The target is the type II secretion system protein GspE N-terminal domain-containing protein from Cyanophyceae, and the sequence shown may be only one domain of it.

Target sequence: MQLGQILLQKKWISSEQLEEVIQLQISQKNRLGELLLQKGLIVNNQLEAALKEQYWRKNGFWVID

Starting binder, 80 residues: MESIERRKEMFRFFAKALIKGDRSMFYLFEDAVRENIKKGGVRKMRRFVERIRKEIEGKDFKHKKEVEEFFEKLMKLLEQ

Modelled complex:
Amino acid sequence: MQLGQILLQKKWISSEQLEEVIQLQISQKNRLGELLLQKGLIVNNQLEAALKEQYWRKNGFWVID
Amino acid sequence: MESIERRKEMFRFFAKALIKGDRSMFYLFEDAVRENIKKGGVRKMRRFVERIRKEIEGKDFKHKKEVEEFFEKLMKLLEQ
Repeated sequence: MQLGQILLQKKWISSEQLEEVIQLQISQKNRLGELLLQKGLIVNNQLEAALKEQYWRKNGFWVID
Repeated sequence: MESIERRKEMFRFFAKALIKGDRSMFYLFEDAVRENIKKGGVRKMRRFVERIRKEIEGKDFKHKKEVEEFFEKLMKLLEQ
């Protein structure tokens, strides 16, 4: 699950806000999280949480089996 | 064995986040609990939550009452 999808799922950003930042990312070589912080759409704690969830989903930690 | 080590990493992260009182991480932990309940992992998730609760129970931090209320919420979800 990508970072943007996690943030949408948590309702911390809107799809409109995400699309705006993706357009900025095309012209700037910044990571999505950096742009979201710069635009004031999320705060550091929200970004850290979303990145941890992404890491754990990617590494099979999110569902305990 | 690899899954045990990965769970220890997740365990330590949530324990630390709860002690700090990080509200974004409370949401993260609750979301993980709810997804595991949906996927039939109730018993394993209950043990995981209970172990974290025991780990931080003896520690001194500002948000103890809020964290305890959060654990009560999680335990209710894990009962059914």

Every structure and every effect described here is computed by a structure prediction model, not measured, and real binding may turn out differently.

## Round 1: R6A

The starting design is the first running best, and the model cannot settle on how it sits against the target. R6, in the binder's first helix, therefore has no contacts we can read. R6A swaps its long, positively charged side chain for a single methyl group. We are trying to decide which designs to keep, so should the R6A variant bind the target worse than the running best?

No, it is predicted to bind about the same, so R6 stays. In the new model A6 rests against F61 of the target, a contact that can be read where none could before. An alanine offers very little surface, which may be why this one contact doesn't lift the prediction.

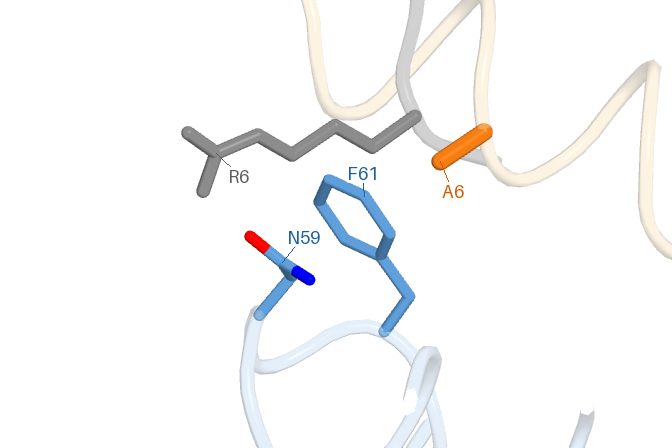
Close-up of R6A, with the old side chain in gray, the new one in orange, and the target's N59 and F61 in blue. Only one of the repeated predictions is pictured each time, with dashes for its possible hydrogen bonds; a bond that most other predictions lack is treated as absent in the text.

## Round 2: E9Q/E35Q

Two glutamates become glutamines: E9 in the binder's first helix and E35 in its second. The shape hardly changes, but each position loses its negative charge. Neither glutamate has a readable contact in the running best. Would the E9Q/E35Q variant bind the target better or worse than the running best?

Worse, by prediction, and both glutamates are kept. The new model has no trustworthy placement either, so contacts can't explain the drop. The target does carry positive residues such as K10, K52 and R57, so losing negative charge may hurt, but the round cannot say which glutamate matters.

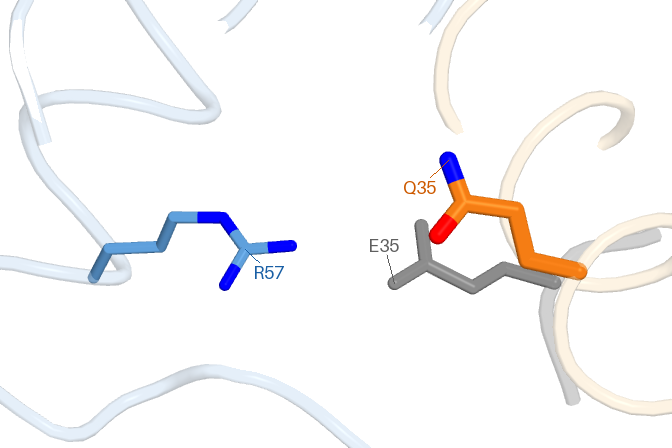
Close-up of E35Q, with the old binder laid onto the new pose and the target's R57 drawn.

## Round 3: E5K/L28V

E5K reverses a charge near the start of the first helix, while L28V trims a greasy side chain in the second. As before, the running best gives no reliable contacts for either residue. Can you please tell me, is the E5K/L28V variant better, worse, or the same as the running best for binding the target?

Better, and by a large margin in the prediction. Both changes are carried forward. V28 now sits against A49, E53, W56 and W62 of the target, while K5 finds no lasting partner there. That makes the smaller, still greasy valine the more likely contributor, but the two changes arrive together and the credit can't be divided.

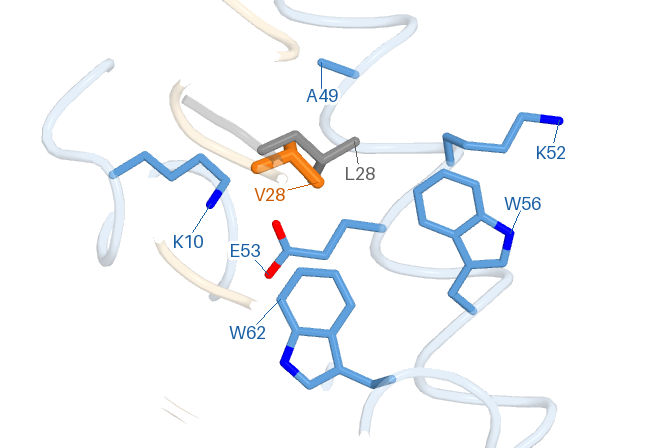
Close-up of L28V, with the target's K10, A49, K52, E53, W56 and W62 drawn.

## Round 4: R6L

Back to position 6, now with a binding pose to look at. R6 lies against the target's F61. R6L keeps a sizeable side chain but makes it greasy and uncharged. Can I order R6L without worrying about losing binding?

Yes, binding is expected to hold steady, though with no gain the running best keeps R6. L6 touches the same F61. Both the long stem of an arginine and a leucine can lie against an aromatic ring, which may be why the swap makes so little difference.

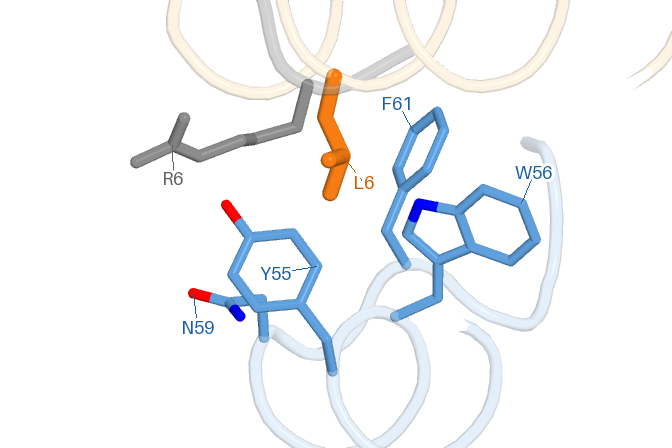
Close-up of R6L, with the target's Y55, W56, N59 and F61 drawn.

## Round 5: M10H/V28L

M10, in the first helix, touches the target's W56 and F61. V28, in the second, touches A49, E53, W56 and W62. This round turns M10 into histidine and V28 back into leucine. Evaluate the effect of M10H/V28L on the affinity of the binder for the target.

Predicted affinity falls heavily, and the running best stands. The model loses its grip on the pose, so neither new residue has contacts to read. Histidine is more polar than methionine, a likely poor trade beside two aromatic residues, and leucine is bulkier than valine. Either change could be at fault, or both.

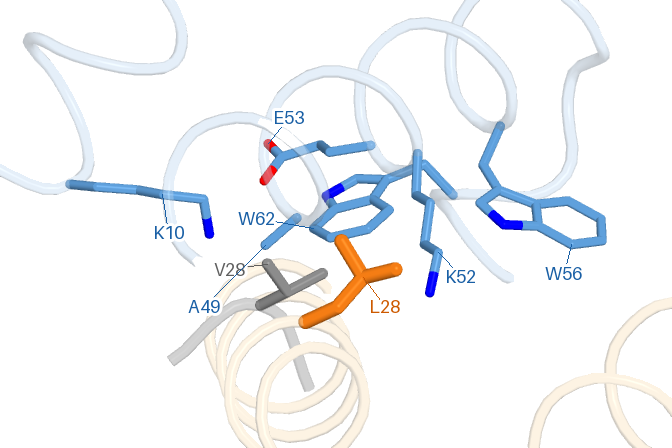
Close-up of V28L, with the target's K10, A49, K52, E53, W56 and W62 drawn.

## Round 6: Y27D

Y27 is in the second helix, next door to V28, and its ring lies against W12 in a loop of the target. Y27D replaces that ring with a short, negatively charged side chain. We're choosing which designs to keep, so should we expect Y27D to bind worse than the running best?

No, it is predicted to bind better, and D27 joins the running best. D27 still touches W12 and now also forms a hydrogen bond with it. Tryptophan has a polar N–H as well as its greasy rings, so a small polar partner plausibly suits it better here than another ring.

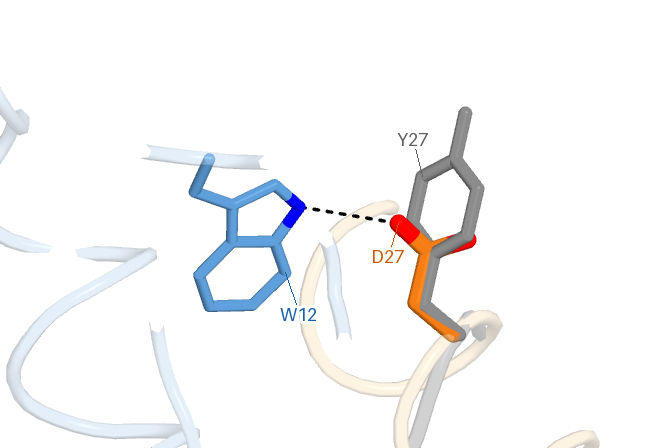
Close-up of Y27D, with the target's W12 drawn.

## Round 7: R6M

R6 still rests on the target's F61. R6M puts a long, flexible, uncharged side chain in its place. Would the R6M variant bind the target better or worse than the running best?

Worse, the model predicts, so R6 stays. Yet M6 touches more of the target than R6 did, reaching Y55, W56, N59 and F61, and the binder's V28 picks up a contact with K10. The contacts don't explain this result. Loss of the positive charge alone is a weak explanation too, since alanine and leucine at this position are each predicted to cost little.

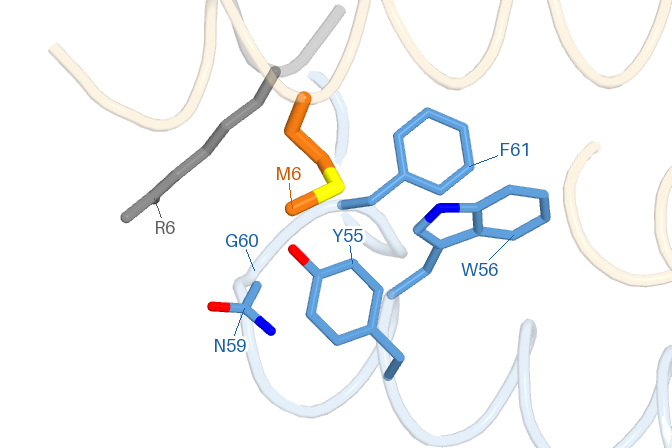
Close-up of R6M, with the target's Y55, W56, N59, G60 and F61 drawn.

## Round 8: E35D

E35, in the second helix, has a busy role. It forms a salt bridge with the target's R57, and it both hydrogen-bonds to W62 and lies against it. E35D keeps the negative charge on a side chain one carbon shorter. Can you tell me whether E35D is better, worse, or the same as the running best for binding the target?

The same, or close to it, by prediction, and E35 is retained. D35 keeps the salt bridge with R57 and both interactions with W62. The preserved charge probably accounts for the steady result.

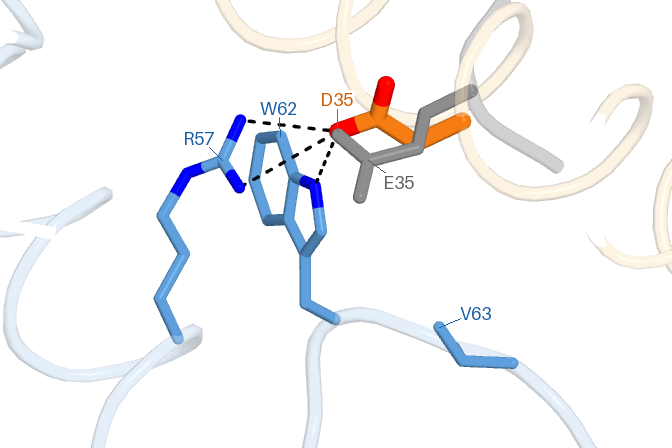
Close-up of E35D, with the target's R57, W62 and V63 drawn.

## Round 9: M25F/N36I

Both changes fall in the second helix. M25 nestles against the target's A49 and W56. N36 uses its side chain to hydrogen-bond to the backbone of W62 and I64, and it also touches V63. M25F brings in a rigid ring, and N36I swaps a polar side chain for a greasy one. Can I order M25F/N36I without worrying about losing binding?

No, binding likely drops, according to the model, and neither change is kept. F25 touches E48, A49 and K52 but no longer W56, while I36 touches only I64. Elsewhere the binder's D27 loses its hydrogen bond to W12, and K39 and K44 lose their contacts with V63 and D65. Isoleucine's side chain cannot form hydrogen bonds, which is a likely part of the cost, but the pair isn't separated.

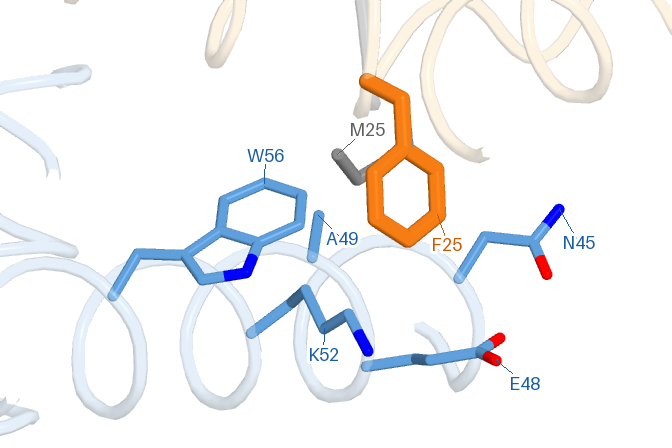
Close-up of M25F, with the target's N45, E48, A49, K52 and W56 drawn.

## Round 10: A32L

A32 sits in the second helix, with its small methyl group against the target's W62. A32L extends that into a full greasy side chain. Evaluate the effect of A32L on the affinity of the binder for the target.

Predicted affinity increases by a large step, and L32 enters the running best. The leucine touches both W62 and I64. Nearby, E35 gains a hydrogen bond to the target's Q9, and N36 gains a contact with I64. The likely reason is size, as leucine can cover more of this greasy patch than alanine.

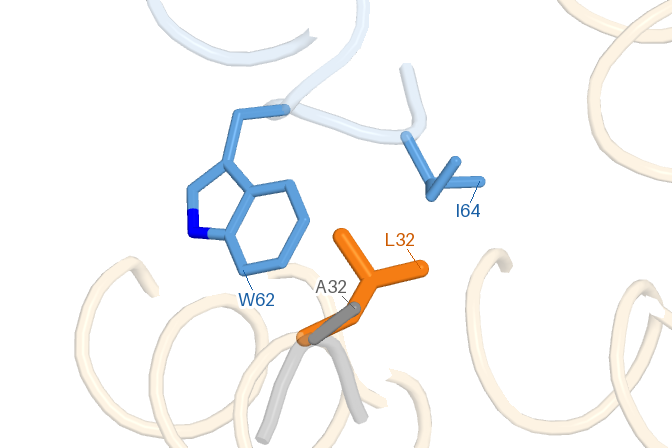
Close-up of A32L, with the target's W62 and I64 drawn.

## Round 11: D27R/N36S

D27 hydrogen-bonds to the target's W12 and touches it. N36 holds the backbone of W62 and I64 through its side chain, and rests on V63 and I64. D27R reverses a charge and adds length, while N36S leaves a shorter polar group. Is D27R/N36S a variant we should expect to bind worse than the running best?

Yes, much worse by prediction, and D27 and N36 both stay. No dependable pose remains, so there are no new contacts to compare. Serine's shorter reach may fail to replace asparagine's hydrogen bonds, and arginine differs from aspartate in both size and charge. The round can't tell us how much each contributes.

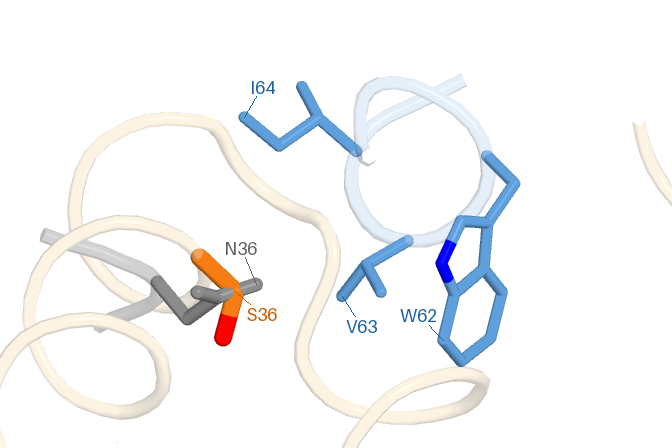
Close-up of N36S, with the target's W62, V63 and I64 drawn.

## Round 12: M45T

M45 belongs to the binder's third helix and lies against the target's I64. M45T substitutes a shorter, more polar side chain. Would M45T bind the target better or worse than the running best?

Much worse, the model predicts, and M45 remains. T45 touches V63 instead of I64. The other contacts rearrange too. The binder's R6 swaps its hydrogen bond to the backbone of G60 for one to the backbone of N59, R6 and E9 both leave F61, and L32 picks up R57. Since this is a single change, the loss belongs to position 45, and threonine's smaller greasy surface is a reasonable suspect.

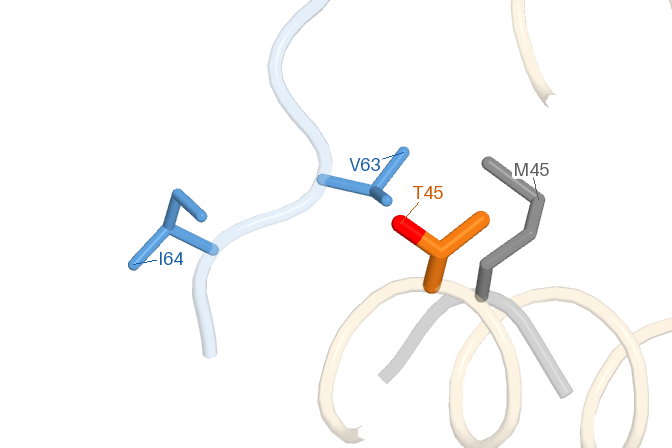
Close-up of M45T, with the target's V63 and I64 drawn.

## Round 13: F48Y

F48, also in the third helix, rests on the target's I64. F48Y keeps the aromatic ring and adds a hydroxyl group. Is this variant better, worse, or the same as the running best for binding the target?

About the same in the prediction, so F48 stays. Y48 still touches I64, and the binder's F11 now touches it as well. Keeping the ring probably keeps most of what this position offers.

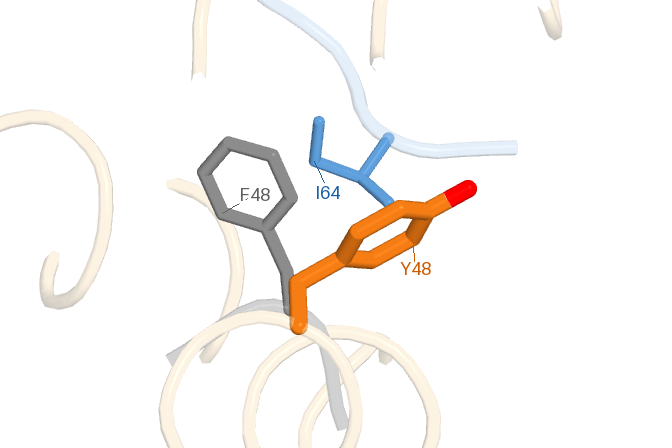
Close-up of F48Y, with the target's I64 drawn.

## Round 14: D31S

D31, in the second helix, forms a salt bridge with the target's K10 but also sits close to E53, which carries the same negative charge. D31S removes the charge and leaves a small polar group. Can I order D31S without worrying about losing binding?

Yes, binding is predicted to hold steady, though D31 keeps its place. S31 makes a hydrogen bond to K10. Losing the attraction to K10 may be offset by losing the repulsion from E53, which would fit a result this flat.

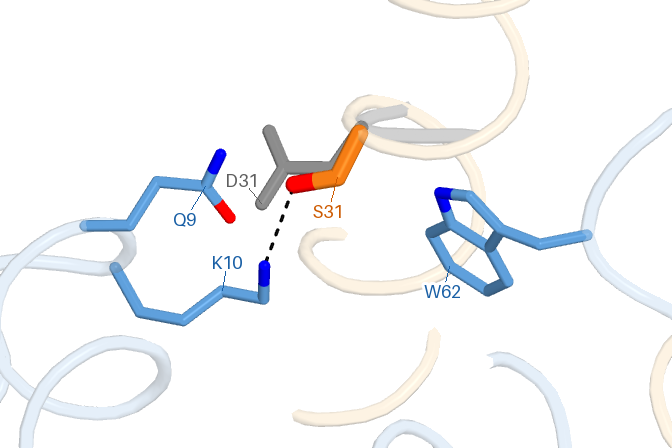
Close-up of D31S, with the target's Q9, K10 and W62 drawn.

## Round 15: V28I

V28 touches the target's A49, W56 and W62. V28I adds a single carbon and keeps the branched, greasy character. Evaluate the effect of V28I on the affinity of the binder for the target.

Predicted affinity decreases, and valine stays. I28 touches K10, A49, E53 and W62 but gives up W56, while the binder's D31 gains a contact with K10. The extra bulk may be slightly too much for this spot, a reading that fits the changes to position 28 so far.

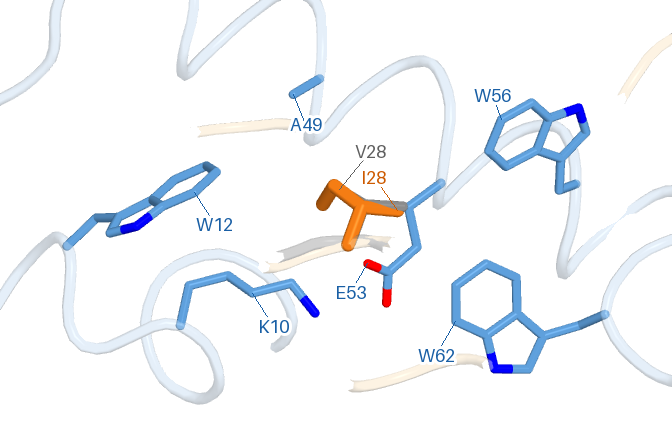
Close-up of V28I, with the target's K10, W12, A49, E53, W56 and W62 drawn.

## Round 16: M10Y/M45V

Two methionines change together. M10 touches the target's W56 and F61 from the first helix, and M45 touches I64 from the third. M10Y brings in a large ring, and M45V a shorter branched side chain. Should we expect M10Y/M45V to bind worse than the running best?

Yes, much worse by prediction, so both methionines remain. The pose is no longer reliable, and neither new residue has contacts to read. Both replacements give up methionine's long, flexible shape, which may be what these spots need, but the round doesn't show which loss weighs more.

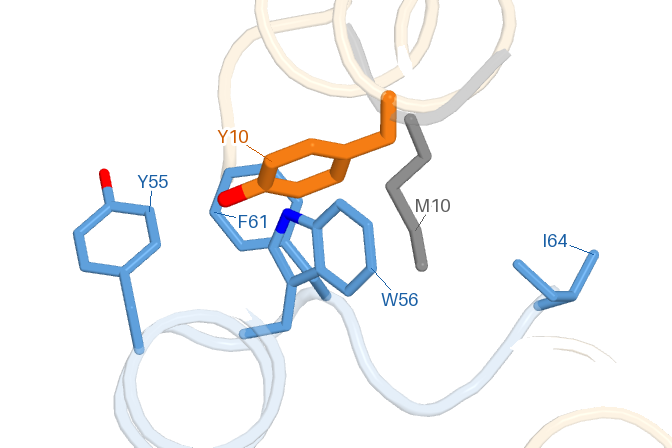
Close-up of M10Y, with the variant laid onto the earlier design's pose and the target's Y55, W56, F61 and I64 drawn.

## Round 17: E35D

This change returns on a running best that now has L32. E35 still has its salt bridge with the target's R57 and its hydrogen bond and contact with W62, and it also hydrogen-bonds to Q9. Would E35D bind the target better or worse than the running best?

Neither, as the prediction is about the same, and E35 stays. D35 loses the hydrogen bond to Q9 but keeps everything with R57 and W62. The kept charge again looks like the important part, with the Q9 bond a minor extra.

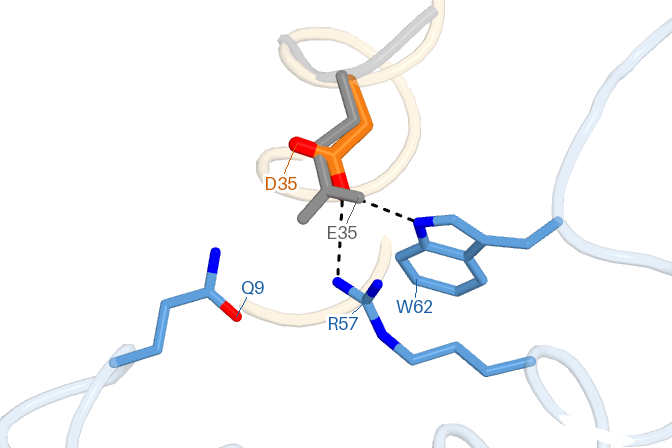
Close-up of E35D, with the target's Q9, R57 and W62 drawn.

## Round 18: N36A

N36 changes alone this time. Its side chain hydrogen-bonds to the backbone of the target's W62 and I64, and it touches V63 and I64. N36A cuts it back to a methyl group. Can you tell me, is N36A better, worse, or the same as the running best?

Worse, and by a large margin in the prediction, so N36 stays. A36 touches only W62, and the whole binder shifts. R6 loses the G60 backbone and F61 and moves to N59, R7 reaches F61, and E9 trades F61 for a hydrogen bond to Y55. Alanine's side chain can't form hydrogen bonds, which is the likely root of the loss.

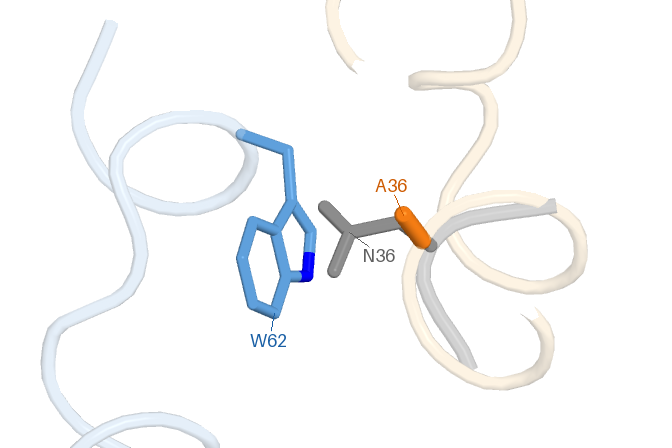
Close-up of N36A, with the old binder laid onto the new pose and the target's W62 drawn.

## Round 19: M25V/F48W

M25, in the second helix, touches the target's A49 and W56, and F48, in the third, touches I64. M25V shortens one side chain while F48W enlarges the other. Can I order M25V/F48W without worrying about losing binding?

No, binding is predicted to drop sharply, and neither change is kept. V25 has only a marginal contact with A49, and W48 only a marginal one with I64. R6 loses its hydrogen bond to the G60 backbone, E9 its contact with F61, and V28 its contact with W56. Valine is shorter than methionine and tryptophan bulkier than phenylalanine, so both may fit poorly, but their shares are unknown.

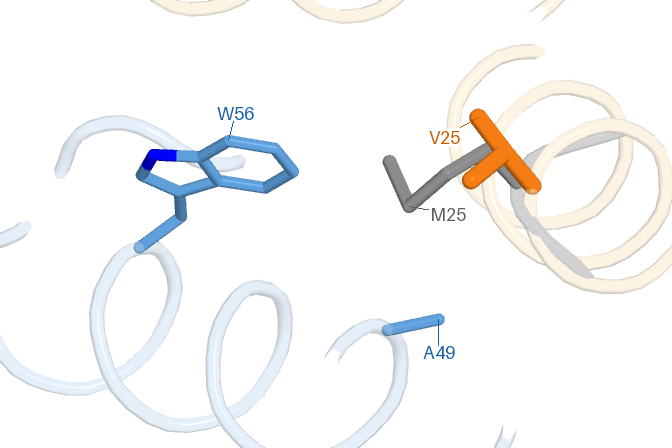
Close-up of M25V, with the target's A49 and W56 drawn.

## What this target wants from a binder

The overall best is the running best from round 10, which carries E5K, L28V, Y27D and A32L. It is predicted to bind much better than the start, with a confident interface.

Final design: MESIKRRKEMFRFFAKALIKGDRSMFDVFEDLVRENIKKGGVRKMRRFVERIRKEIEGKDFKHKKEVEEFFEKLMKLLEQ

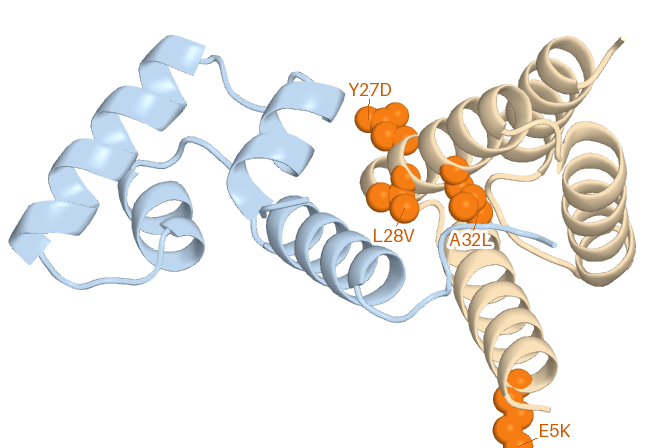
The whole final complex, with the target in pale blue, the binder in pale orange, and the side chains that differ from the start as orange spheres.

The predictions favor a binder whose second helix does most of the work. Position 28 wants a compact greasy residue. Valine is favored over isoleucine, and leucine appears only in weaker designs, though always alongside another difference. Position 32 wants leucine's reach across W62 and I64. Position 36 wants asparagine, whose side chain holds the target's backbone; alanine alone is costly, and serine and isoleucine fare badly in company.

Position 27 suits aspartate beside W12, better than tyrosine. Arginine there is doubtful, having been tried only with N36S. Position 35 should keep a negative charge for R57, and glutamate and aspartate serve about equally. Position 31 is relaxed, accepting aspartate or serine near K10.

Around these, methionines fill greasy contacts at 10, 25 and 45. Threonine at 45 is clearly disfavored; the other replacements at these three positions also go with losses, but always in pairs. Position 48 accepts phenylalanine or tyrosine, with tryptophan suspect but not tested alone. Position 6 tolerates arginine, alanine or leucine, while methionine is disfavored for reasons the contacts don't show.

What to avoid, then, is extra bulk at 28, lost hydrogen bonding at 36, and a shorter, more polar side chain at 45. The modelled salt bridges from R7 and the contacts from K44 to the target's D65 also look worth keeping, though no round tests them.